Designing a minibinder against an SMP-30/gluconolactonase/LRE family protein

The target is an SMP-30/gluconolactonase/LRE family protein from Nocardiaceae, possibly a single domain of it. The site is made mostly of loops and mixes hydrophobic side chains with glycines and a few polar and charged residues. The binder is a 74-residue, three-helix miniprotein.

Target sequence: MVPRSEGLTLSADGRAVYTDDLFTGQIIRVPLDSPDQWTVVATLPGALPGPDDLTASQDGALYVAAHLEGAVYRVDPDTGAACAIATGLSGGWTGPSSVRIGPHGEGWALYATAFDGTLRRQIPPARVDLAPARGH

Starting binder: MSPEEWKRVADRATGLSYDIIYIFEKGGPLSPEDRAEIRRKIALLKEAAEEAKEEEELRKQIEDLIANFERNLQ

Predicted starting complex, target first:
Amino acid sequence: MVPRSEGLTLSADGRAVYTDDLFTGQIIRVPLDSPDQWTVVATLPGALPGPDDLTASQDGALYVAAHLEGAVYRVDPDTGAACAIATGLSGGWTGPSSVRIGPHGEGWALYATAFDGTLRRQIPPARVDLAPARGH
Amino acid sequence: MSPEEWKRVADRATGLSYDIIYIFEKGGPLSPEDRAEIRRKIALLKEAAEEAKEEEELRKQIEDLIANFERNLQ
Repeated sequence: MVPRSEGLTLSADGRAVYTDDLFTGQIIRVPLDSPDQWTVVATLPGALPGPDDLTASQDGALYVAAHLEGAVYRVDPDTGAACAIATGLSGGWTGPSSVRIGPHGEGWALYATAFDGTLRRQIPPARVDLAPARGH
Repeated sequence: MSPEEWKRVADRATGLSYDIIYIFEKGGPLSPEDRAEIRRKIALLKEAAEEAKEEEELRKQIEDLIANFERNLQ
């Protein structure tokens, strides 16, 4: 099954690529040394999540822009847990389409952008390691 | 609604939504043809919402998408 992907990011350990499927809401891990052995690691819980861009933090979490739904999710690819960390964004054409980890002070924050020109920043709690995974 | 019907409606709504998004994504002013195609796709989304009328979450999300697209057509 070929994913209908709009996003791509390296895993924190550099051994795989994560992508998503617009139609199923599935988050897919593709091992670089054996790409044919891809797996679904999570499925976003919304009815029409329409995931777009995603990025990985150094601690291995994924952050996914759910474009159609108007949400941003944090996904634990080891357990498959998916939790909306931003909701109530406009979904559809102007929904969140890009997500990046970027510097904020002496640490890191998550930045999500949408086609309507909005920019959102979420500063992690002190216990969260949001440092970006290598290669992204 | 059966799981198979739910998935068929959800997949169709997703595909219609991205058909519309790709027209907007071209940038620039929408031609009369682009506007007509978007309106035709919105009509199909409205049919999908009616098909999903007993499925509150799916219907609501389709209706929210319709509203977003109509707002941005103006």

All structures and outcomes here are computed, so any change in binding is a prediction rather than a measurement. Each round edits the running best, initially the starting binder, and is compared with it.

Round 1 is L65→I, in helix 3, where the leucine packs against target L68. The variant ranks worse and is dropped. It has no reliable pose, so its contacts are unknown, but branching next to the backbone may keep isoleucine from reaching the target as leucine does.

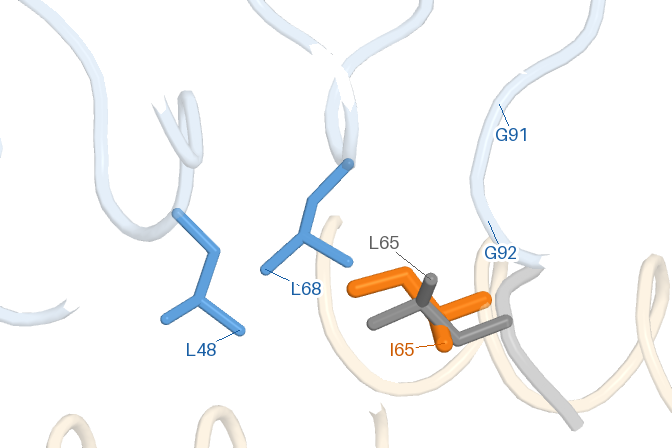
L65→I near target L48, L68, G91 and G92, with the old side chain gray, the new one orange and target residues blue. In every panel, a dashed line is a polar contact in that particular model; the text counts only contacts that most of the models share.

Round 2 is E25→W + Q61→E + N68→M + F69→A. Binder E25 touches target W93, and Q61 hydrogen-bonds to the target's L48 backbone. Binder N68 hydrogen-bonds along the target's S90–T94 loop, where F69 covers G92 and W93. The calculation strongly disfavors the set and cannot place it with confidence. Methionine cannot replace asparagine's hydrogen bonds and alanine offers little surface, though no single edit can be blamed.

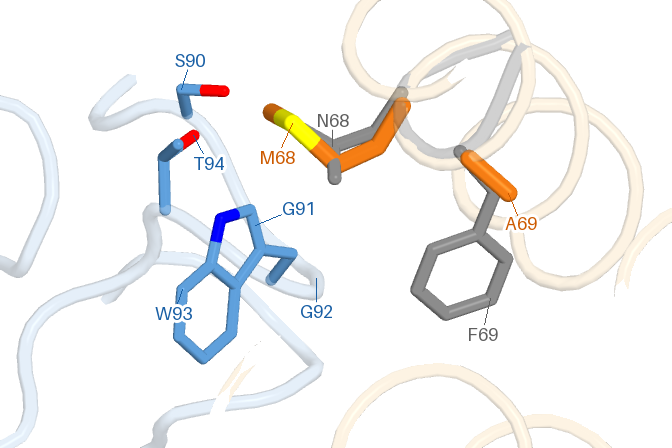
N68→M and F69→A laid onto the earlier pose, beside target S90 through T94.

Round 3 tries I21→V in helix 1, where isoleucine contacts target H67 and W93. This underperforms in silico. No dependable pose emerges, but the missing methyl group plausibly leaves a gap in the packing.

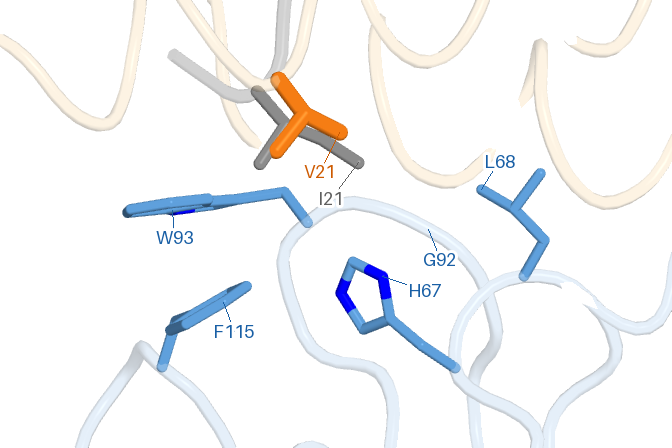
I21→V with target H67, L68, G92, W93 and F115.

Round 4 is F24→V, replacing a helix 1 ring that rests on target W93. The variant is predicted to bind much more tightly and becomes the running best. Valine still touches W93, while binder I21 and E25 leave it and binder N68 loses its bond to target S90. Binder T14, Y18 and I21 gain packing on target L22, H67 and G92, respectively. Phenylalanine probably crowds the tryptophan, and a compact side chain lets the helix settle.

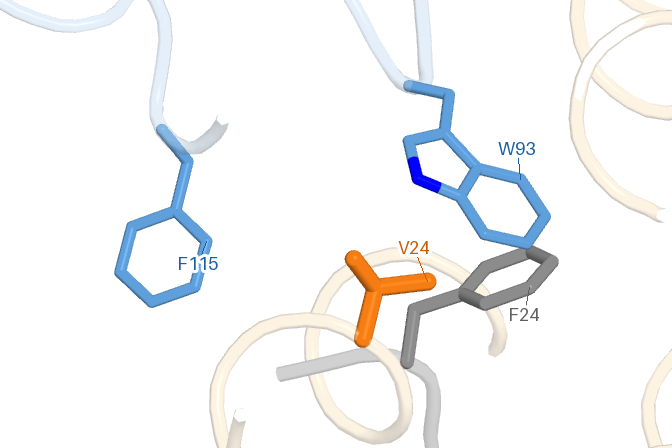
F24→V beside target W93 and F115.

Round 5 tests E25→K, at a helix 1 glutamate that now lies against target F115. The ranking is about the same, so glutamate stays. Lysine touches F115 too, suggesting that the contact depends on the hydrocarbon stem both residues share.

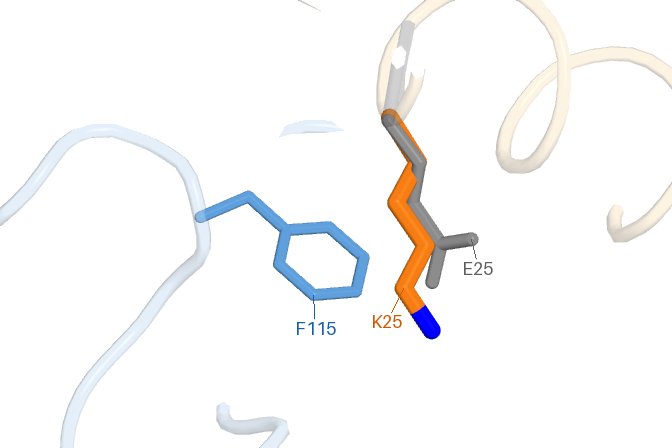
E25→K next to target F115.

Round 6 is V24→L, at the valine touching target W93. Leucine ranks far worse and is discarded. It keeps that contact, but binder I21 leaves target G92 and returns to W93 along with E25, while binder L30 and I38 lose W93. The longer side chain seems to keep the tryptophan from nestling against those two residues, which lie in the binder's loop and helix 2.

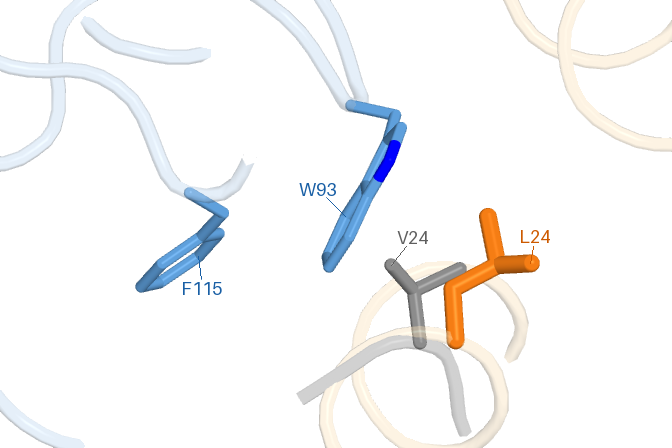
V24→L with target W93 and F115.

Round 7 makes Y18→W in helix 1. The tyrosine packs on target L22, H67 and L68 and hydrogen-bonds to H67. The edit is expected to help and joins the running best. Tryptophan keeps that packing, extends it to target G50 and D52, and hydrogen-bonds to the L22 backbone instead. Its broader ring likely fills this hollow better, outweighing the contacts lost by binder T14 with target L22 and by binder E57 with target A47.

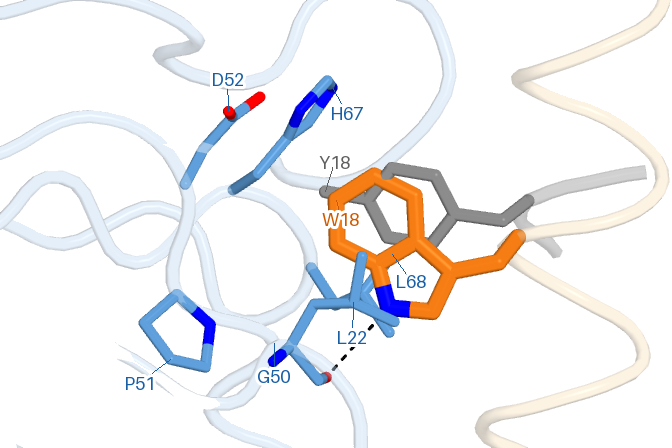
Y18→W among target L22, G50, P51, D52, H67 and L68.

Round 8 tries E25→K on this background, where the glutamate touches target F115 and sits near the like-charged target D52. Predicted binding is essentially unchanged, and the edit is not kept. Lysine retains F115 and forms a salt bridge with target E6, and binder I21 also reaches F115. The better charge match may be offset by the cost of pulling charged groups away from water.

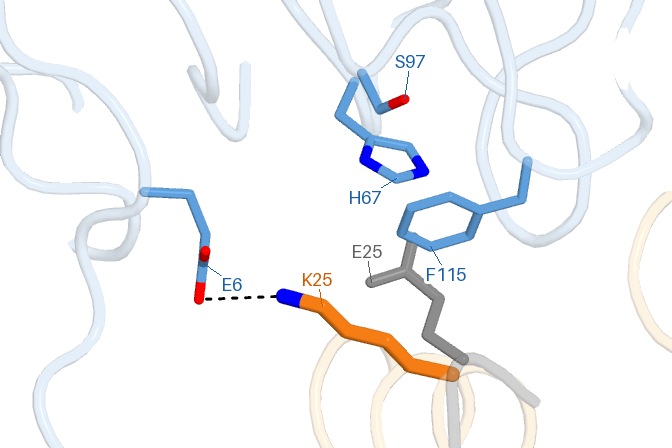
E25→K with target E6, H67, S97 and F115.

Round 9 is D11→A, at a helix 1 aspartate lying on target F23. The calculation has no real preference, so the running best stands. Alanine only grazes F23, which suggests the aspartate's contact contributes little.

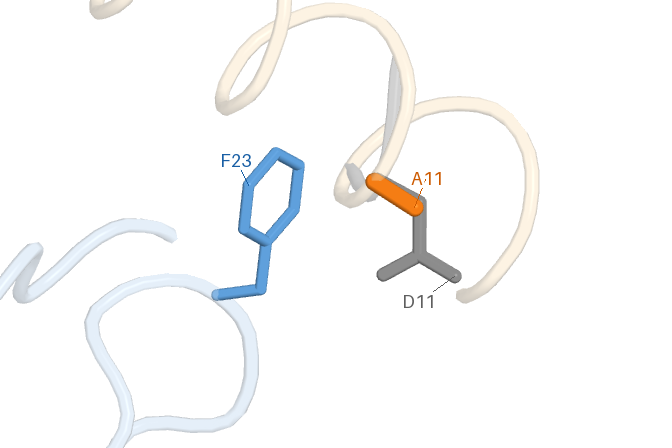
D11→A beside target F23.

Round 10 combines V24→A + L58→Y + L65→F + R71→K. Binder V24 touches target W93 and F115. In helix 3, L58 packs on target A47 and L48, L65 meets target L68, and R71 skims target S90. The combination is expected to hurt badly and is set aside, with no trustworthy pose. Aromatic rings may overfill the leucine positions, or alanine may be too small at 24, but these effects cannot be separated.

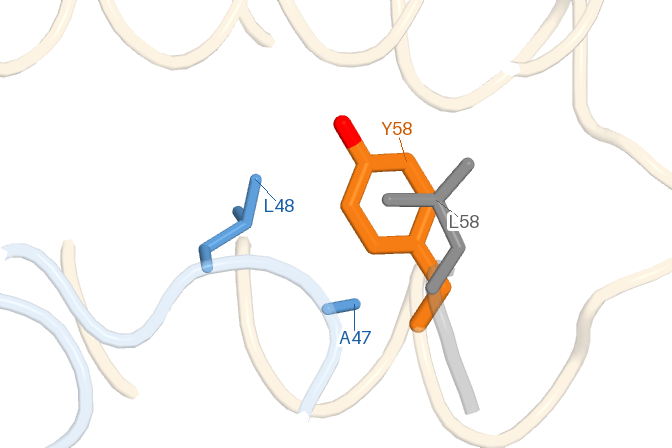
L58→Y superimposed on the earlier pose, near target A47 and L48.

Round 11 is D11→Y + Y22→D + E25→K + A36→E. Binder D11 touches target F23, binder Y22 hydrogen-bonds to target E6, and binder E25 lies on target F115 near D52. A36, in helix 2, has no steady target contact. The set outperforms in silico, and all four edits carry forward.

Binder Y11 now covers target F23 and T24, while D22 and K25 form salt bridges with target R4 and E6, respectively. E36 still makes no steady contact. Binder W18 gives up target G50 and the L22 backbone bond to pack on and hydrogen-bond with E6, and binder T14 regains target L22. Broader packing and complementary charges could both contribute. E25→K made no clear difference alone, so the gain presumably involves the other edits, though none is isolated.

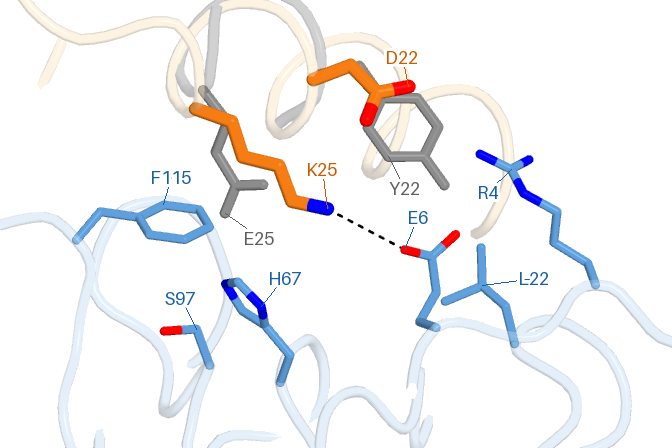
E25→K and Y22→D with target R4, E6, L22, H67 and F115.

Round 12 brings I20→W + Q61→V + N68→L + F69→Y. Binder I20 brushes target W93, and Q61 packs on target A47 and L48, bonding to the latter's backbone. Binder N68 hydrogen-bonds to target G91, W93 and T94, and F69 covers target G92 and W93. The variant ranks much worse and goes no further. Its pose is uncertain, but valine and leucine cannot supply the side-chain hydrogen bonds of Q61 and N68, and the added bulk near W93 may also interfere.

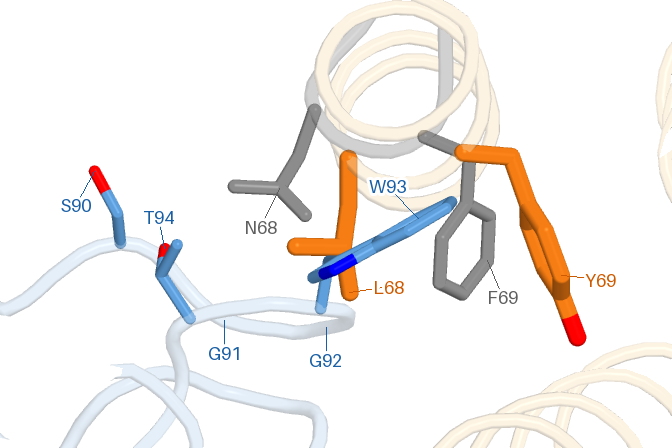
N68→L and F69→Y overlaid on the earlier pose, with target S90 through T94.

Round 13 tests V24→L on the updated running best, whose valine contacts target W93 and F115. It is predicted to bind far more weakly, so valine remains. Leucine keeps W93 but loses F115. As in round 6, binder L30 and I38 lose W93, and binder I21 moves from target G92 to W93, now joined by K25. The repeated pattern supports a tight size limit here.

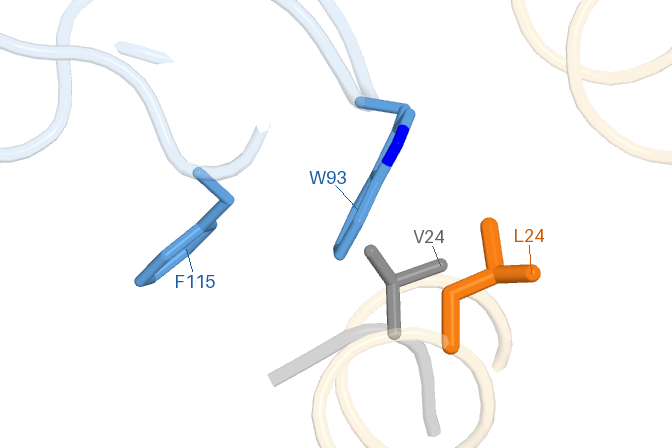
V24→L alongside target W93 and F115.

Round 14 is A13→L + T14→A + I20→L + N72→Y. In helix 1, A13 touches target L48, T14 packs on target L22, F23 and L68, and I20 just reaches target W93. N72 meets W93 from helix 3. The set is heavily disfavored by the calculation and is dropped. Without a credible pose, lost threonine packing and crowding at 13 or 72 are only possible explanations.

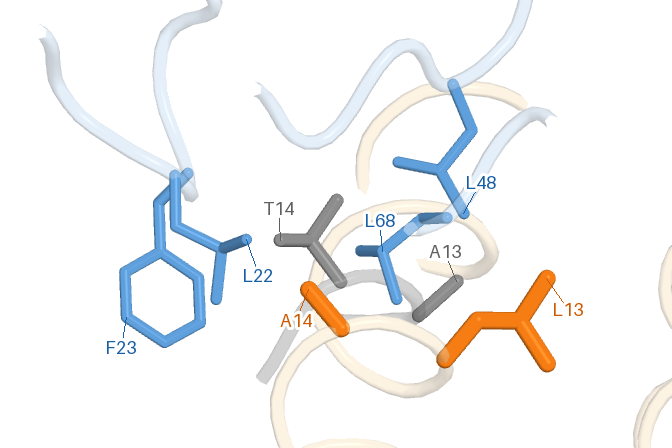
T14→A and A13→L near target L22, F23, L48 and L68.

Round 15 makes L73→I near the end of helix 3, where leucine touches target W93. The two rank about level, and leucine is retained. Isoleucine keeps the contact, so this spot appears tolerant of either shape.

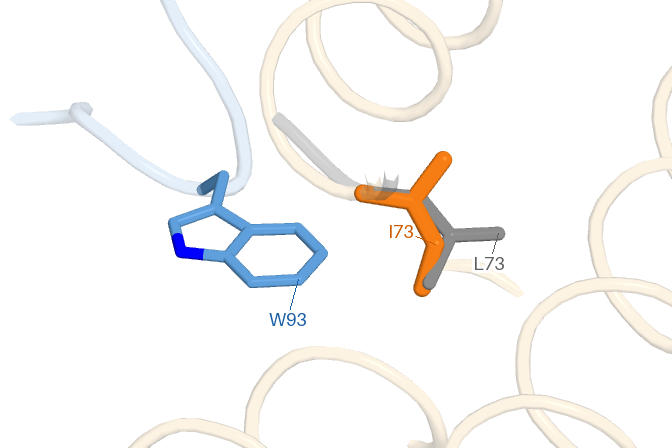
L73→I beside target W93.

Round 16 is W18→I + E57→M + L58→V + L73→W. Binder W18 packs on target E6, L22, D52, H67 and L68 and hydrogen-bonds to E6. Binder E57 touches target A47, L58 touches target A47 and L48, and L73 meets target W93. The variant underperforms by a wide margin in silico and is not kept.

Binder I18 reaches only target L22 and L68, and V58 hardly meets its partners, though M57 and W73 hold their contacts. Binder A10 and I62 gain target L48, I21 trades target H67 for W93, and L30 and I38 lose W93. The emptied space at 18 is a likely contributor, but the other edits may share the blame.

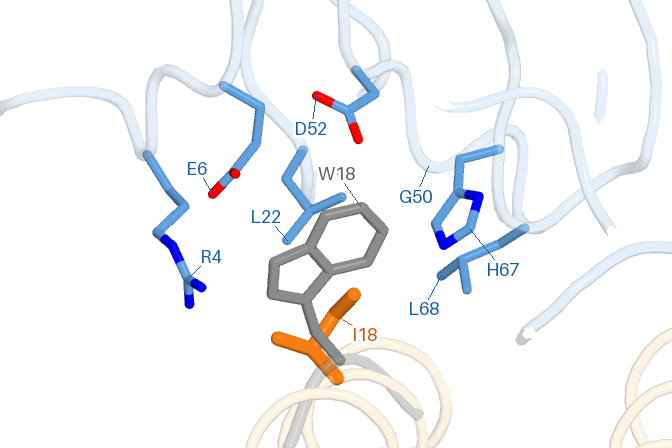
W18→I among target R4, E6, L22, G50, D52, H67 and L68.

The overall best is the round 11 design, carrying D11→Y + Y18→W + Y22→D + F24→V + E25→K + A36→E. It ranks far better than the start and has a confidently predicted interface.

Final binder: MSPEEWKRVAYRATGLSWDIIDIVKKGGPLSPEDREEIRRKIALLKEAAEEAKEEEELRKQIEDLIANFERNLQ

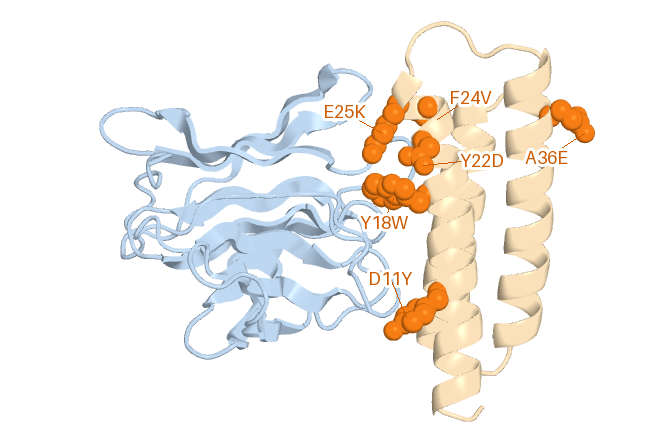
The final complex, with the target pale blue, the binder pale orange and side chains that differ from the start as orange spheres.

The predictions favor a binder that cradles target W93 without crowding it. That means compact valine at binder position 24, supported by L30, I38, F69, N72 and leucine or isoleucine at 73. They also favor a broad tryptophan at 18, against target L22, D52, H67 and L68, with isoleucine at 21 and leucine at 65 for close hydrophobic packing.

With less certainty, since the evidence comes from combined edits, they favor keeping T14 and L58 for packing, and the amides of Q61 and N68 for hydrogen bonds to the target's loop backbones. The same caveat covers tyrosine at 11 over target F23, and an acid at 22 and a base at 25 facing target R4 and E6. Reversing the charge at 25 alone brings no clear predicted gain. The substitutions to avoid, by these calculations, are leucine or phenylalanine at 24, valine at 21 and isoleucine at 65, and probably a small residue at 18 or hydrophobic replacements for the helix 3 amides.